The binder covers a surface near the N-terminus of the sulfur carrier protein ThiS, where two strands lead through a loop into a helix. Charged and nonpolar side chains lie close together here.

Target sequence: MHITLNGEAREFPLQTTVVELLETLGYQGKRVAVERNGEIVPKSKHGDTLLDDGDQIEIVVAVGGG

Starting antibody Fv: VH: QVQLVESGGVVVQPGGSLRLSCAASGFTLSNDWLHWVRQAPGKGLEWVSLITVVLNRIHYSDSVKGRFTISRDNSKNSLYLQMNSLRTEDTALYYCAKTDPEILTFFALDAWGQGTLVTVSS VL: QSVLTQPPSASGTPGQRVTISCSGSSANSGRNFVNWYQHLPGTAPKLLIYSNDKRSSGVPDRFSGSKSGTSASLAISGLQSEDEADYYCAAQDENSTPVFGGGTKLTVL

Structure prediction before any mutation:
Amino acid sequence: MHITLNGEAREFPLQTTVVELLETLGYQGKRVAVERNGEIVPKSKHGDTLLDDGDQIEIVVAVGGG
Amino acid sequence: QVQLVESGGVVVQPGGSLRLSCAASGFTLSNDWLHWVRQAPGKGLEWVSLITVVLNRIHYSDSVKGRFTISRDNSKNSLYLQMNSLRTEDTALYYCAKTDPEILTFFALDAWGQGTLVTVSS
Amino acid sequence: QSVLTQPPSASGTPGQRVTISCSGSSANSGRNFVNWYQHLPGTAPKLLIYSNDKRSSGVPDRFSGSKSGTSASLAISGLQSEDEADYYCAAQDENSTPVFGGGTKLTVL
Repeated sequence: MHITLNGEAREFPLQTTVVELLETLGYQGKRVAVERNGEIVPKSKHGDTLLDDGDQIEIVVAVGGG
Repeated sequence: QVQLVESGGVVVQPGGSLRLSCAASGFTLSNDWLHWVRQAPGKGLEWVSLITVVLNRIHYSDSVKGRFTISRDNSKNSLYLQMNSLRTEDTALYYCAKTDPEILTFFALDAWGQGTLVTVSS
Repeated sequence: QSVLTQPPSASGTPGQRVTISCSGSSANSGRNFVNWYQHLPGTAPKLLIYSNDKRSSGVPDRFSGSKSGTSASLAISGLQSEDEADYYCAAQDENSTPVFGGGTKLTVL
């Protein structure tokens, strides 16, 4: 499965979820915002949202206020 | 130093069963995508199976689906391949291999063991 | 049913540039990354190139990869006798299943 992650092409196996993507990238326990094809994926849906071939994924680490 | 060491390859009869082991050192096996790849005598490389990092999702090639089972034991830092209903065409050198998590491409196998030979013959 | 096709053999002399091709289809090499492996007999395979054109750690820059459409190429410049090996391209097929090409035996004359 071929996706775009923060503007870079990446490959993952079929049935990869948003939670698996985040943990593979080392974001477990971090506050992140995930957009899939321009729409926010709520944290409650990370475990249930499968990536599809051609998905455009944006991940932004939430920084504490400043 | 990253090392993968396969074991368990022996001569076995058709219809038999065999479990291969892959012991990992120099890294925590639970953090990597893990594969089995094989090479039959005089043939090229053939991907066999994958187990993923987080959800332990499992993928098999069609040639082994239903007969082989990949598994991981994190307490022993080891990967296994249970092979059942063995056929002569399963004769091969079996490698375990892994993907560097930082590469973020699951089929970029950057570390391999030296292989363990399975011979299926009567 | 998707196949990555490589020539079964290639040859060159020391110092020469050699190119090994890998032909696929829009369903595999055309839409997916191509990786390249070197396999010296009696040793473990070694990742040379990942994601079409990125060299793996420790791989000399005389190895390079490229992809155009459904075709990928591994180029070896400044050929050395130790480059004599089998070379495999690899990609996902139409079902996102990992597959290897048939392999190319490179002989250094």

Residues are numbered sequentially along each chain. All structures, and all gains, losses and neutral effects, are computational estimates rather than measurements. The starting design, our first lead, cannot be placed reliably on the target.

## Round 1: Heavy 33

For binding to the target, W to L at heavy position 33 is predicted to be harmful. CDR-H1 gives up a large aromatic ring, but neither design has a dependable pose to explain the loss.

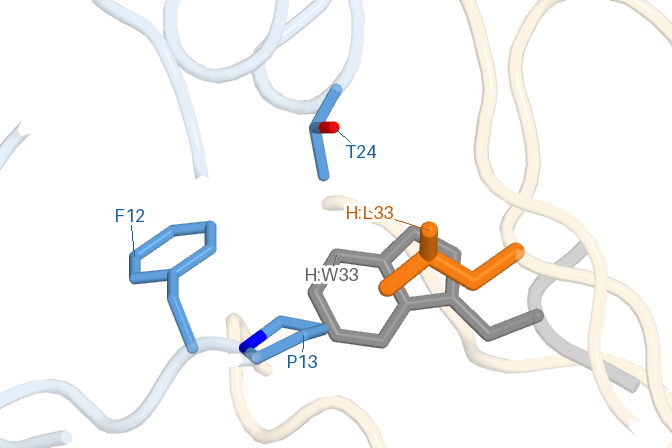
Heavy W to L at position 33, with the old side chain gray, the new one orange, and target F12, P13 and T24 blue. Dashes in these pictures mark polar contacts in a single prediction; only those that persist from model to model count as bonds in the text.

## Round 2: Light 31 and 33

When R to K at light position 31 and F to Y at light position 33 are introduced, the modelled complex is weaker. Both CDR-L1 mutations are conservative, and their effects cannot be separated.

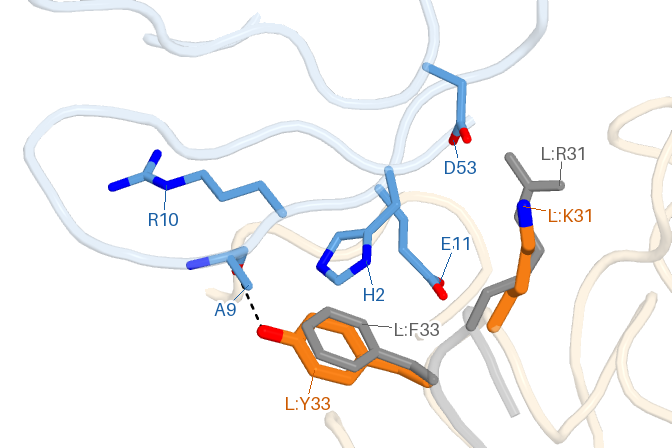
Light R to K at position 31 and F to Y at position 33, with target H2, A9, R10, E11 and D53.

## Round 3: Heavy 50

For L to Q at heavy position 50, the binding prediction is unfavorable. A nonpolar CDR-H2 side chain becomes polar, with no trustworthy contacts to interpret.

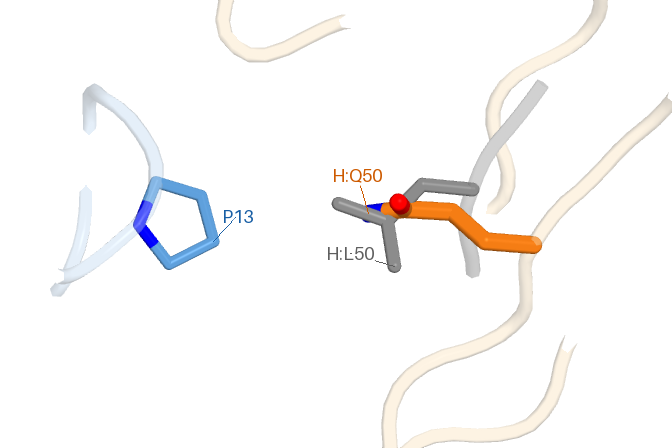
Heavy L to Q at position 50, with target P13.

## Round 4: Light 96

With S to E at light position 96, computed binding is impaired. CDR-L3 gains bulk and charge, and the pose remains uncertain. The starting design is still the current lead.

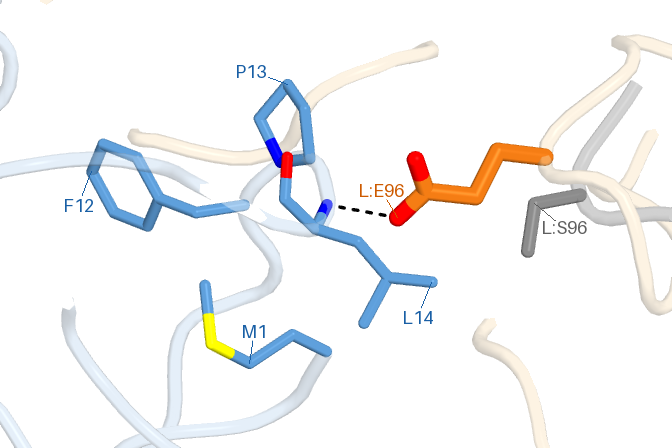
Light S to E at position 96, with the old binder superimposed on the new pose beside target M1, F12, P13 and L14.

## Round 5: Heavy 104

With L to D at heavy position 104, predicted binding improves greatly over the current lead. A defined pose emerges, in which this CDR-H3 residue hydrogen-bonds to target E11, backbone to backbone. That bond does not itself require aspartate, though a small acid may suit the neighborhood of positively charged target R10. The mutation is kept.

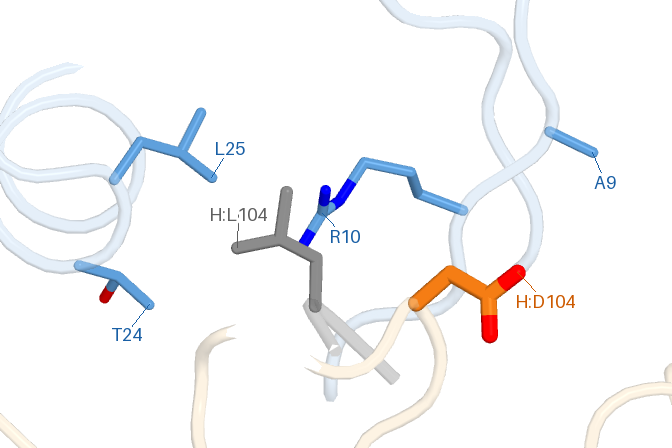
Heavy L to D at position 104, with target A9, R10, T24 and L25.

## Round 6: Heavy 52 and light 33

The model suggests that T to P at heavy position 52, with F to L at light position 33, leaves affinity far lower. In the current lead, heavy T52 rests against target P13, while light F33 lies along target A9, R10 and E11 and makes a backbone hydrogen bond to E11. The variant has no reliable pose, and either mutation could be responsible.

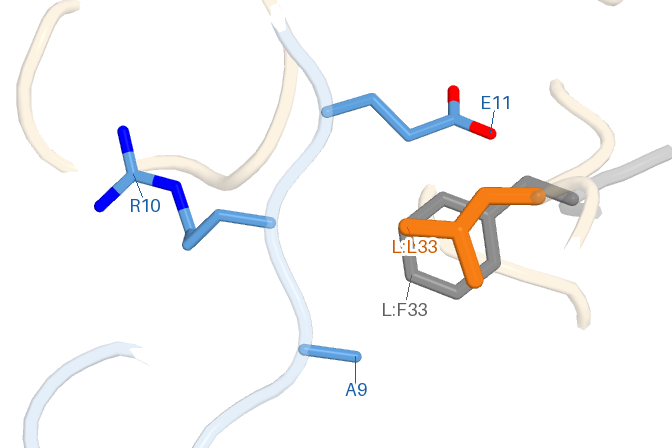
Light F to L at position 33, with target A9, R10 and E11.

## Round 7: Heavy 55

L to F at heavy position 55 is predicted to benefit binding. In CDR-H2, leucine meets only target E20, whereas phenylalanine covers V19, E20 and E23. Broader coverage of the helix probably outweighs the lost contact between heavy V54 and target E20. This variant becomes the current lead.

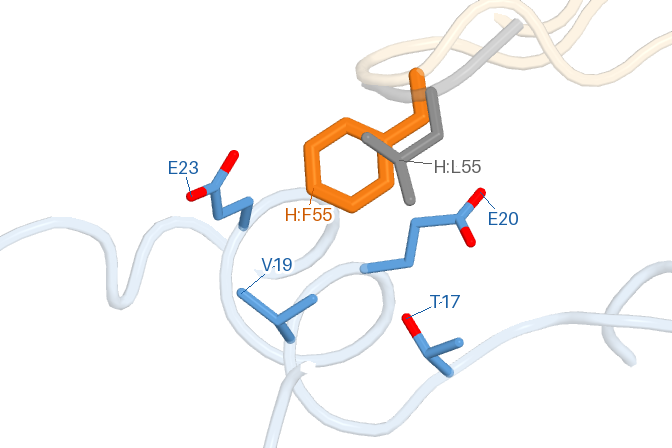
Heavy L to F at position 55, with target T17, V19, E20 and E23.

## Round 8: Light 92

When Q to A at light position 92 is introduced, the modelled complex is much weaker. This CDR-L3 glutamine hydrogen-bonds to target E11 and the M1 backbone, which alanine's methyl group cannot do. Heavy-chain contacts also shift: some form, but L50 and T52 leave target P13, and F55 leaves target E23.

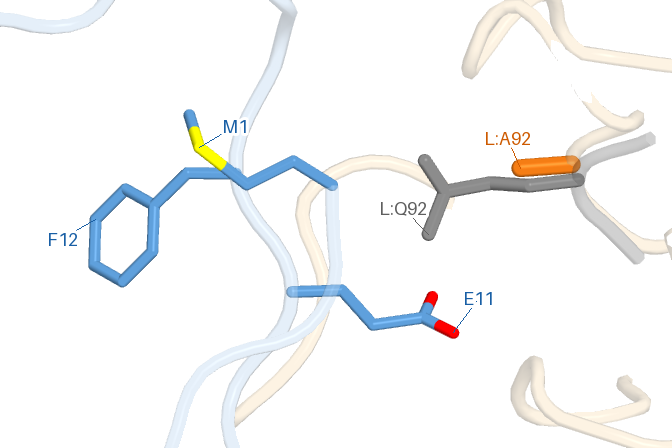
Light Q to A at position 92, with target M1, E11 and F12.

## Round 9: Light 96

For S to V at light position 96, the binding prediction is strongly unfavorable. Serine hydrogen-bonds to the target M1 backbone and sits against L14; valine yields no dependable pose. Since glutamate also fared worse, the site probably prefers a small polar residue.

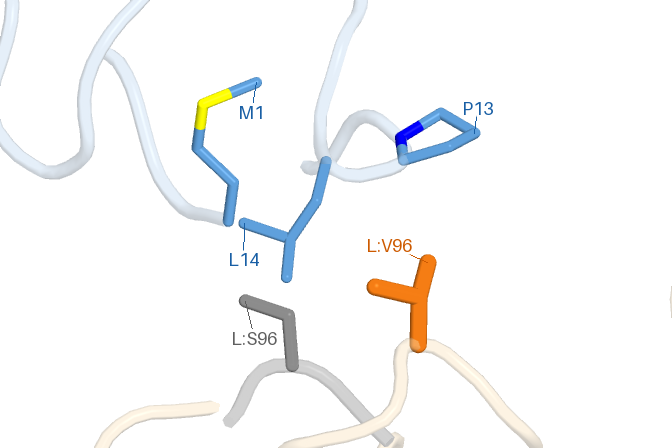
Light S to V at position 96, with target M1, P13 and L14.

## Round 10: Light 31

With R to H at light position 31, computed binding is severely impaired. Arginine makes a salt bridge with target D53 and a backbone hydrogen bond to H2. The pose becomes uncertain with histidine, which may be too short and too weakly charged to replace it.

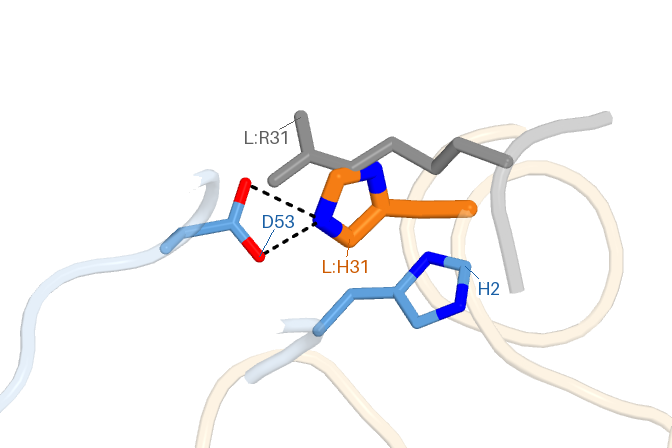
Light R to H at position 31, with target H2 and D53.

## Round 11: Heavy 104

With D to V at heavy position 104, predicted binding deteriorates sharply. The pose that supported the backbone bond to target E11 is no longer reliable. Valine removes the charge and branches close to the backbone, either of which might unsettle the loop.

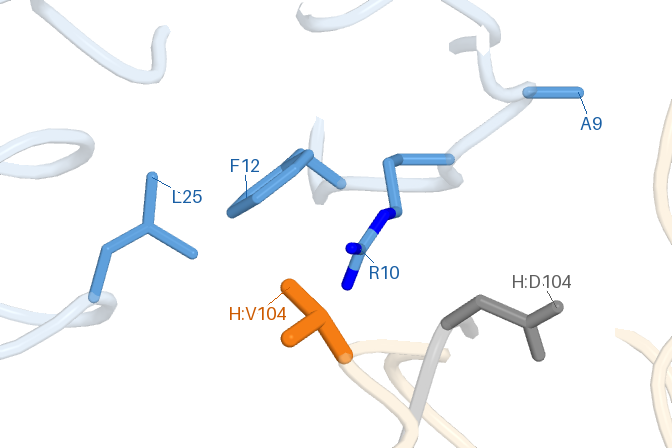
Heavy D to V at position 104, with target A9, R10, F12 and L25.

## Round 12: Heavy 104 and light 92

The model suggests that D to L at heavy position 104, with Q to T at light position 92, lowers affinity. Leucine keeps the backbone bond to target E11 and adds packing against E8 and R10. Threonine still bonds to target E11 but misses M1. Among other shifts, heavy I103 loses its backbone bond to target R10. Neither mutation can be blamed alone, and neither is kept.

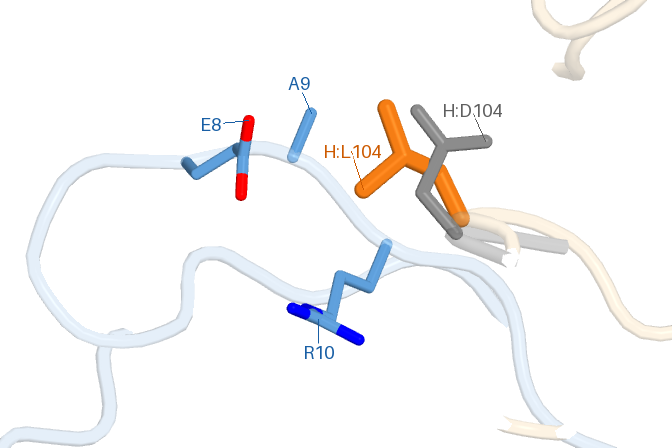
Heavy D to L at position 104, with target E8, A9 and R10.

## Round 13: Heavy 33 and 53

Together, W to Y at heavy position 33 and V to P at heavy position 53 are predicted to benefit binding. Tyrosine retains target P13 and T24 but gives up F12, and heavy L50 leaves target P13. Proline grazes target T24, where valine had no lasting contact. These contacts do not explain the gain, although proline may stiffen CDR-H2. Both mutations are carried forward.

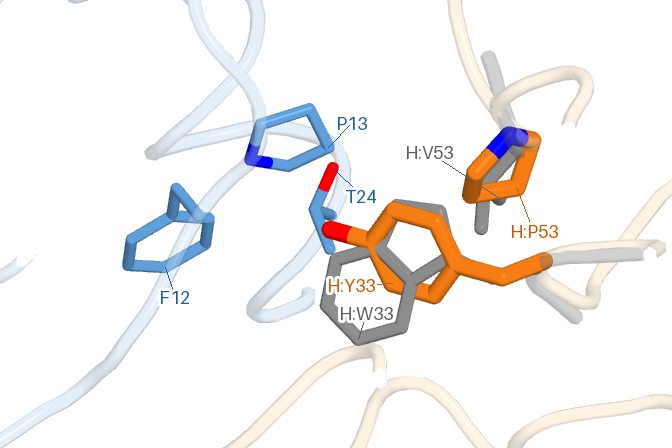
Heavy W to Y at position 33 and V to P at position 53, with target F12, P13 and T24.

## Round 14: Heavy 33

When Y to R at heavy position 33 is introduced, the modelled complex is far weaker. Tyrosine's packing against target P13 and T24 gives way to an uncertain pose. A flexible, charged side chain is probably a poor substitute for an aromatic face against proline.

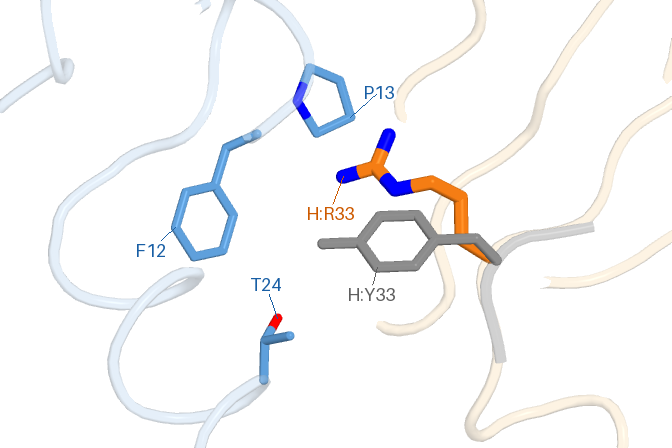
Heavy Y to R at position 33, superimposed on the earlier pose, with target F12, P13 and T24.

## Round 15: Heavy 58 and 102

For I to T at heavy position 58 with E to L at heavy position 102, the binding prediction is favorable. Position 58 makes no persistent target contact in either form. In CDR-H3, glutamate only brushes target R10, whereas leucine makes a backbone hydrogen bond to it and meets L25. This suggests a role for position 102 without isolating it. Both mutations join the current lead.

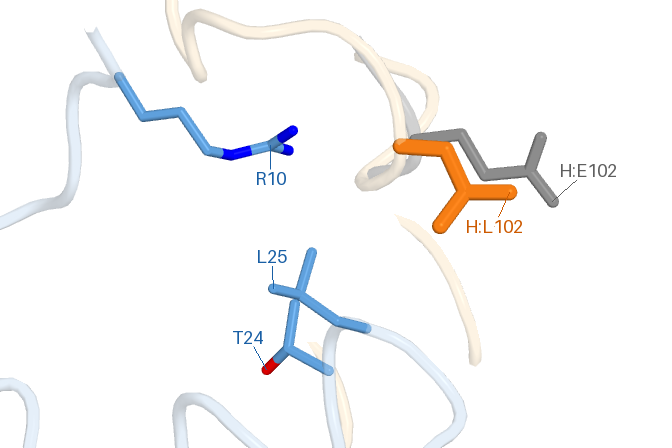
Heavy E to L at position 102, with target R10, T24 and L25.

## Round 16: Heavy 33 and light 32

With Y to H at heavy position 33 and N to E at light position 32, computed binding is greatly impaired. The first site still meets target P13, and the second still skims H2 and E11. Elsewhere, heavy P101 loses its backbone bond to target R10, and heavy L102 leaves target L25. The harm may be indirect and could stem from either mutation.

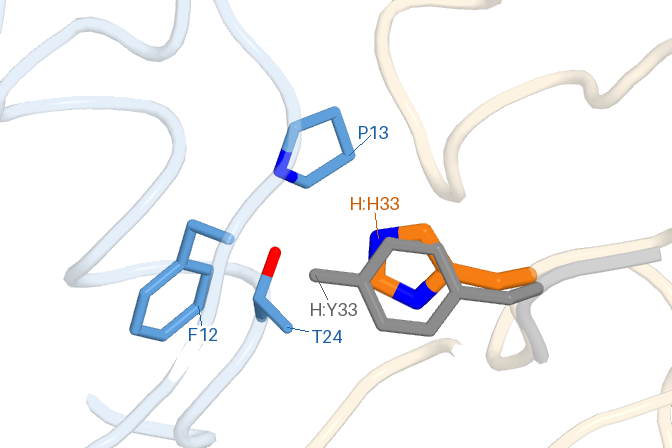
Heavy Y to H at position 33, with target F12, P13 and T24.

## Round 17: Heavy 102

With L to A at heavy position 102, predicted binding holds about steady. Alanine keeps the backbone bond to target R10 but loses L25, and heavy V54 leaves target E23. Leucine's extra packing therefore seems dispensable. The current lead stays, with leucine.

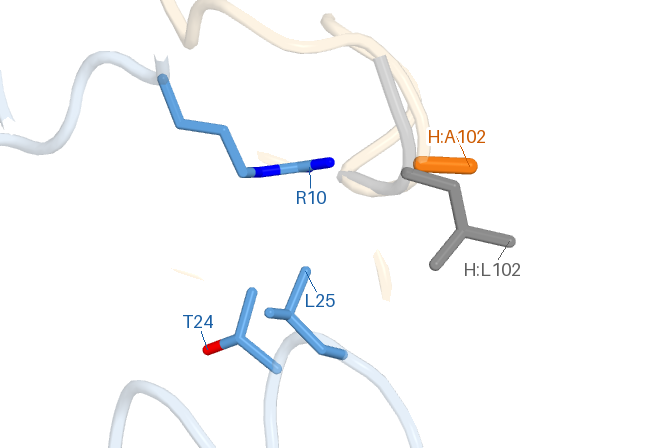
Heavy L to A at position 102, with target R10, T24 and L25.

## What the predictions favor

The best design comes from round 15 and is predicted to bind far better than the start. It carries heavy Y33, P53, F55, T58, L102 and D104, with the light chain unchanged.

Final sequence: VH: QVQLVESGGVVVQPGGSLRLSCAASGFTLSNDYLHWVRQAPGKGLEWVSLITPVFNRTHYSDSVKGRFTISRDNSKNSLYLQMNSLRTEDTALYYCAKTDPLIDTFFALDAWGQGTLVTVSS VL: QSVLTQPPSASGTPGQRVTISCSGSSANSGRNFVNWYQHLPGTAPKLLIYSNDKRSSGVPDRFSGSKSGTSASLAISGLQSEDEADYYCAAQDENSTPVFGGGTKLTVL

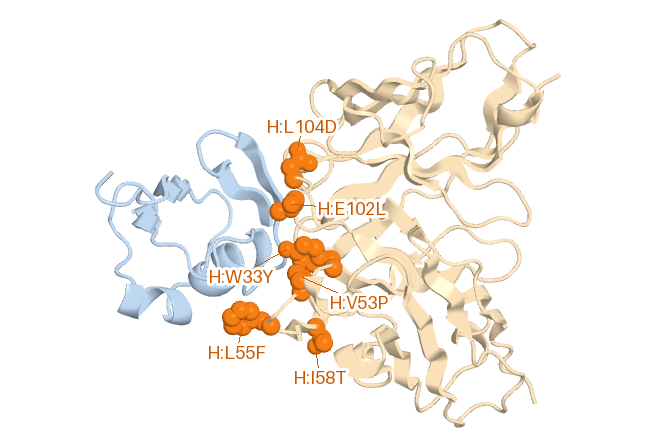
The final complex, with the target pale blue, the binder pale orange and the mutated side chains as orange spheres.

Along the target strand, the predictions favor a CDR-H3 that makes backbone hydrogen bonds to R10 and E11 through heavy positions 101 to 104. Aspartate is preferred at heavy 104, while 102 accepts leucine or alanine. Aromatic residues cover the adjoining surface: heavy Y33 and F106 meet target P13, and heavy F55 lies on the helix, where heavy R57 forms a salt bridge with target E20.

In the light chain, the predictions favor keeping positively charged R31 opposite target D53, aromatic F33 against the strand, and polar Q92 and S96 bonded to the target M1 backbone. They argue against leucine or arginine at heavy 33, valine at heavy 104, histidine at light 31, alanine at light 92, and the bulkier glutamate or valine at light 96.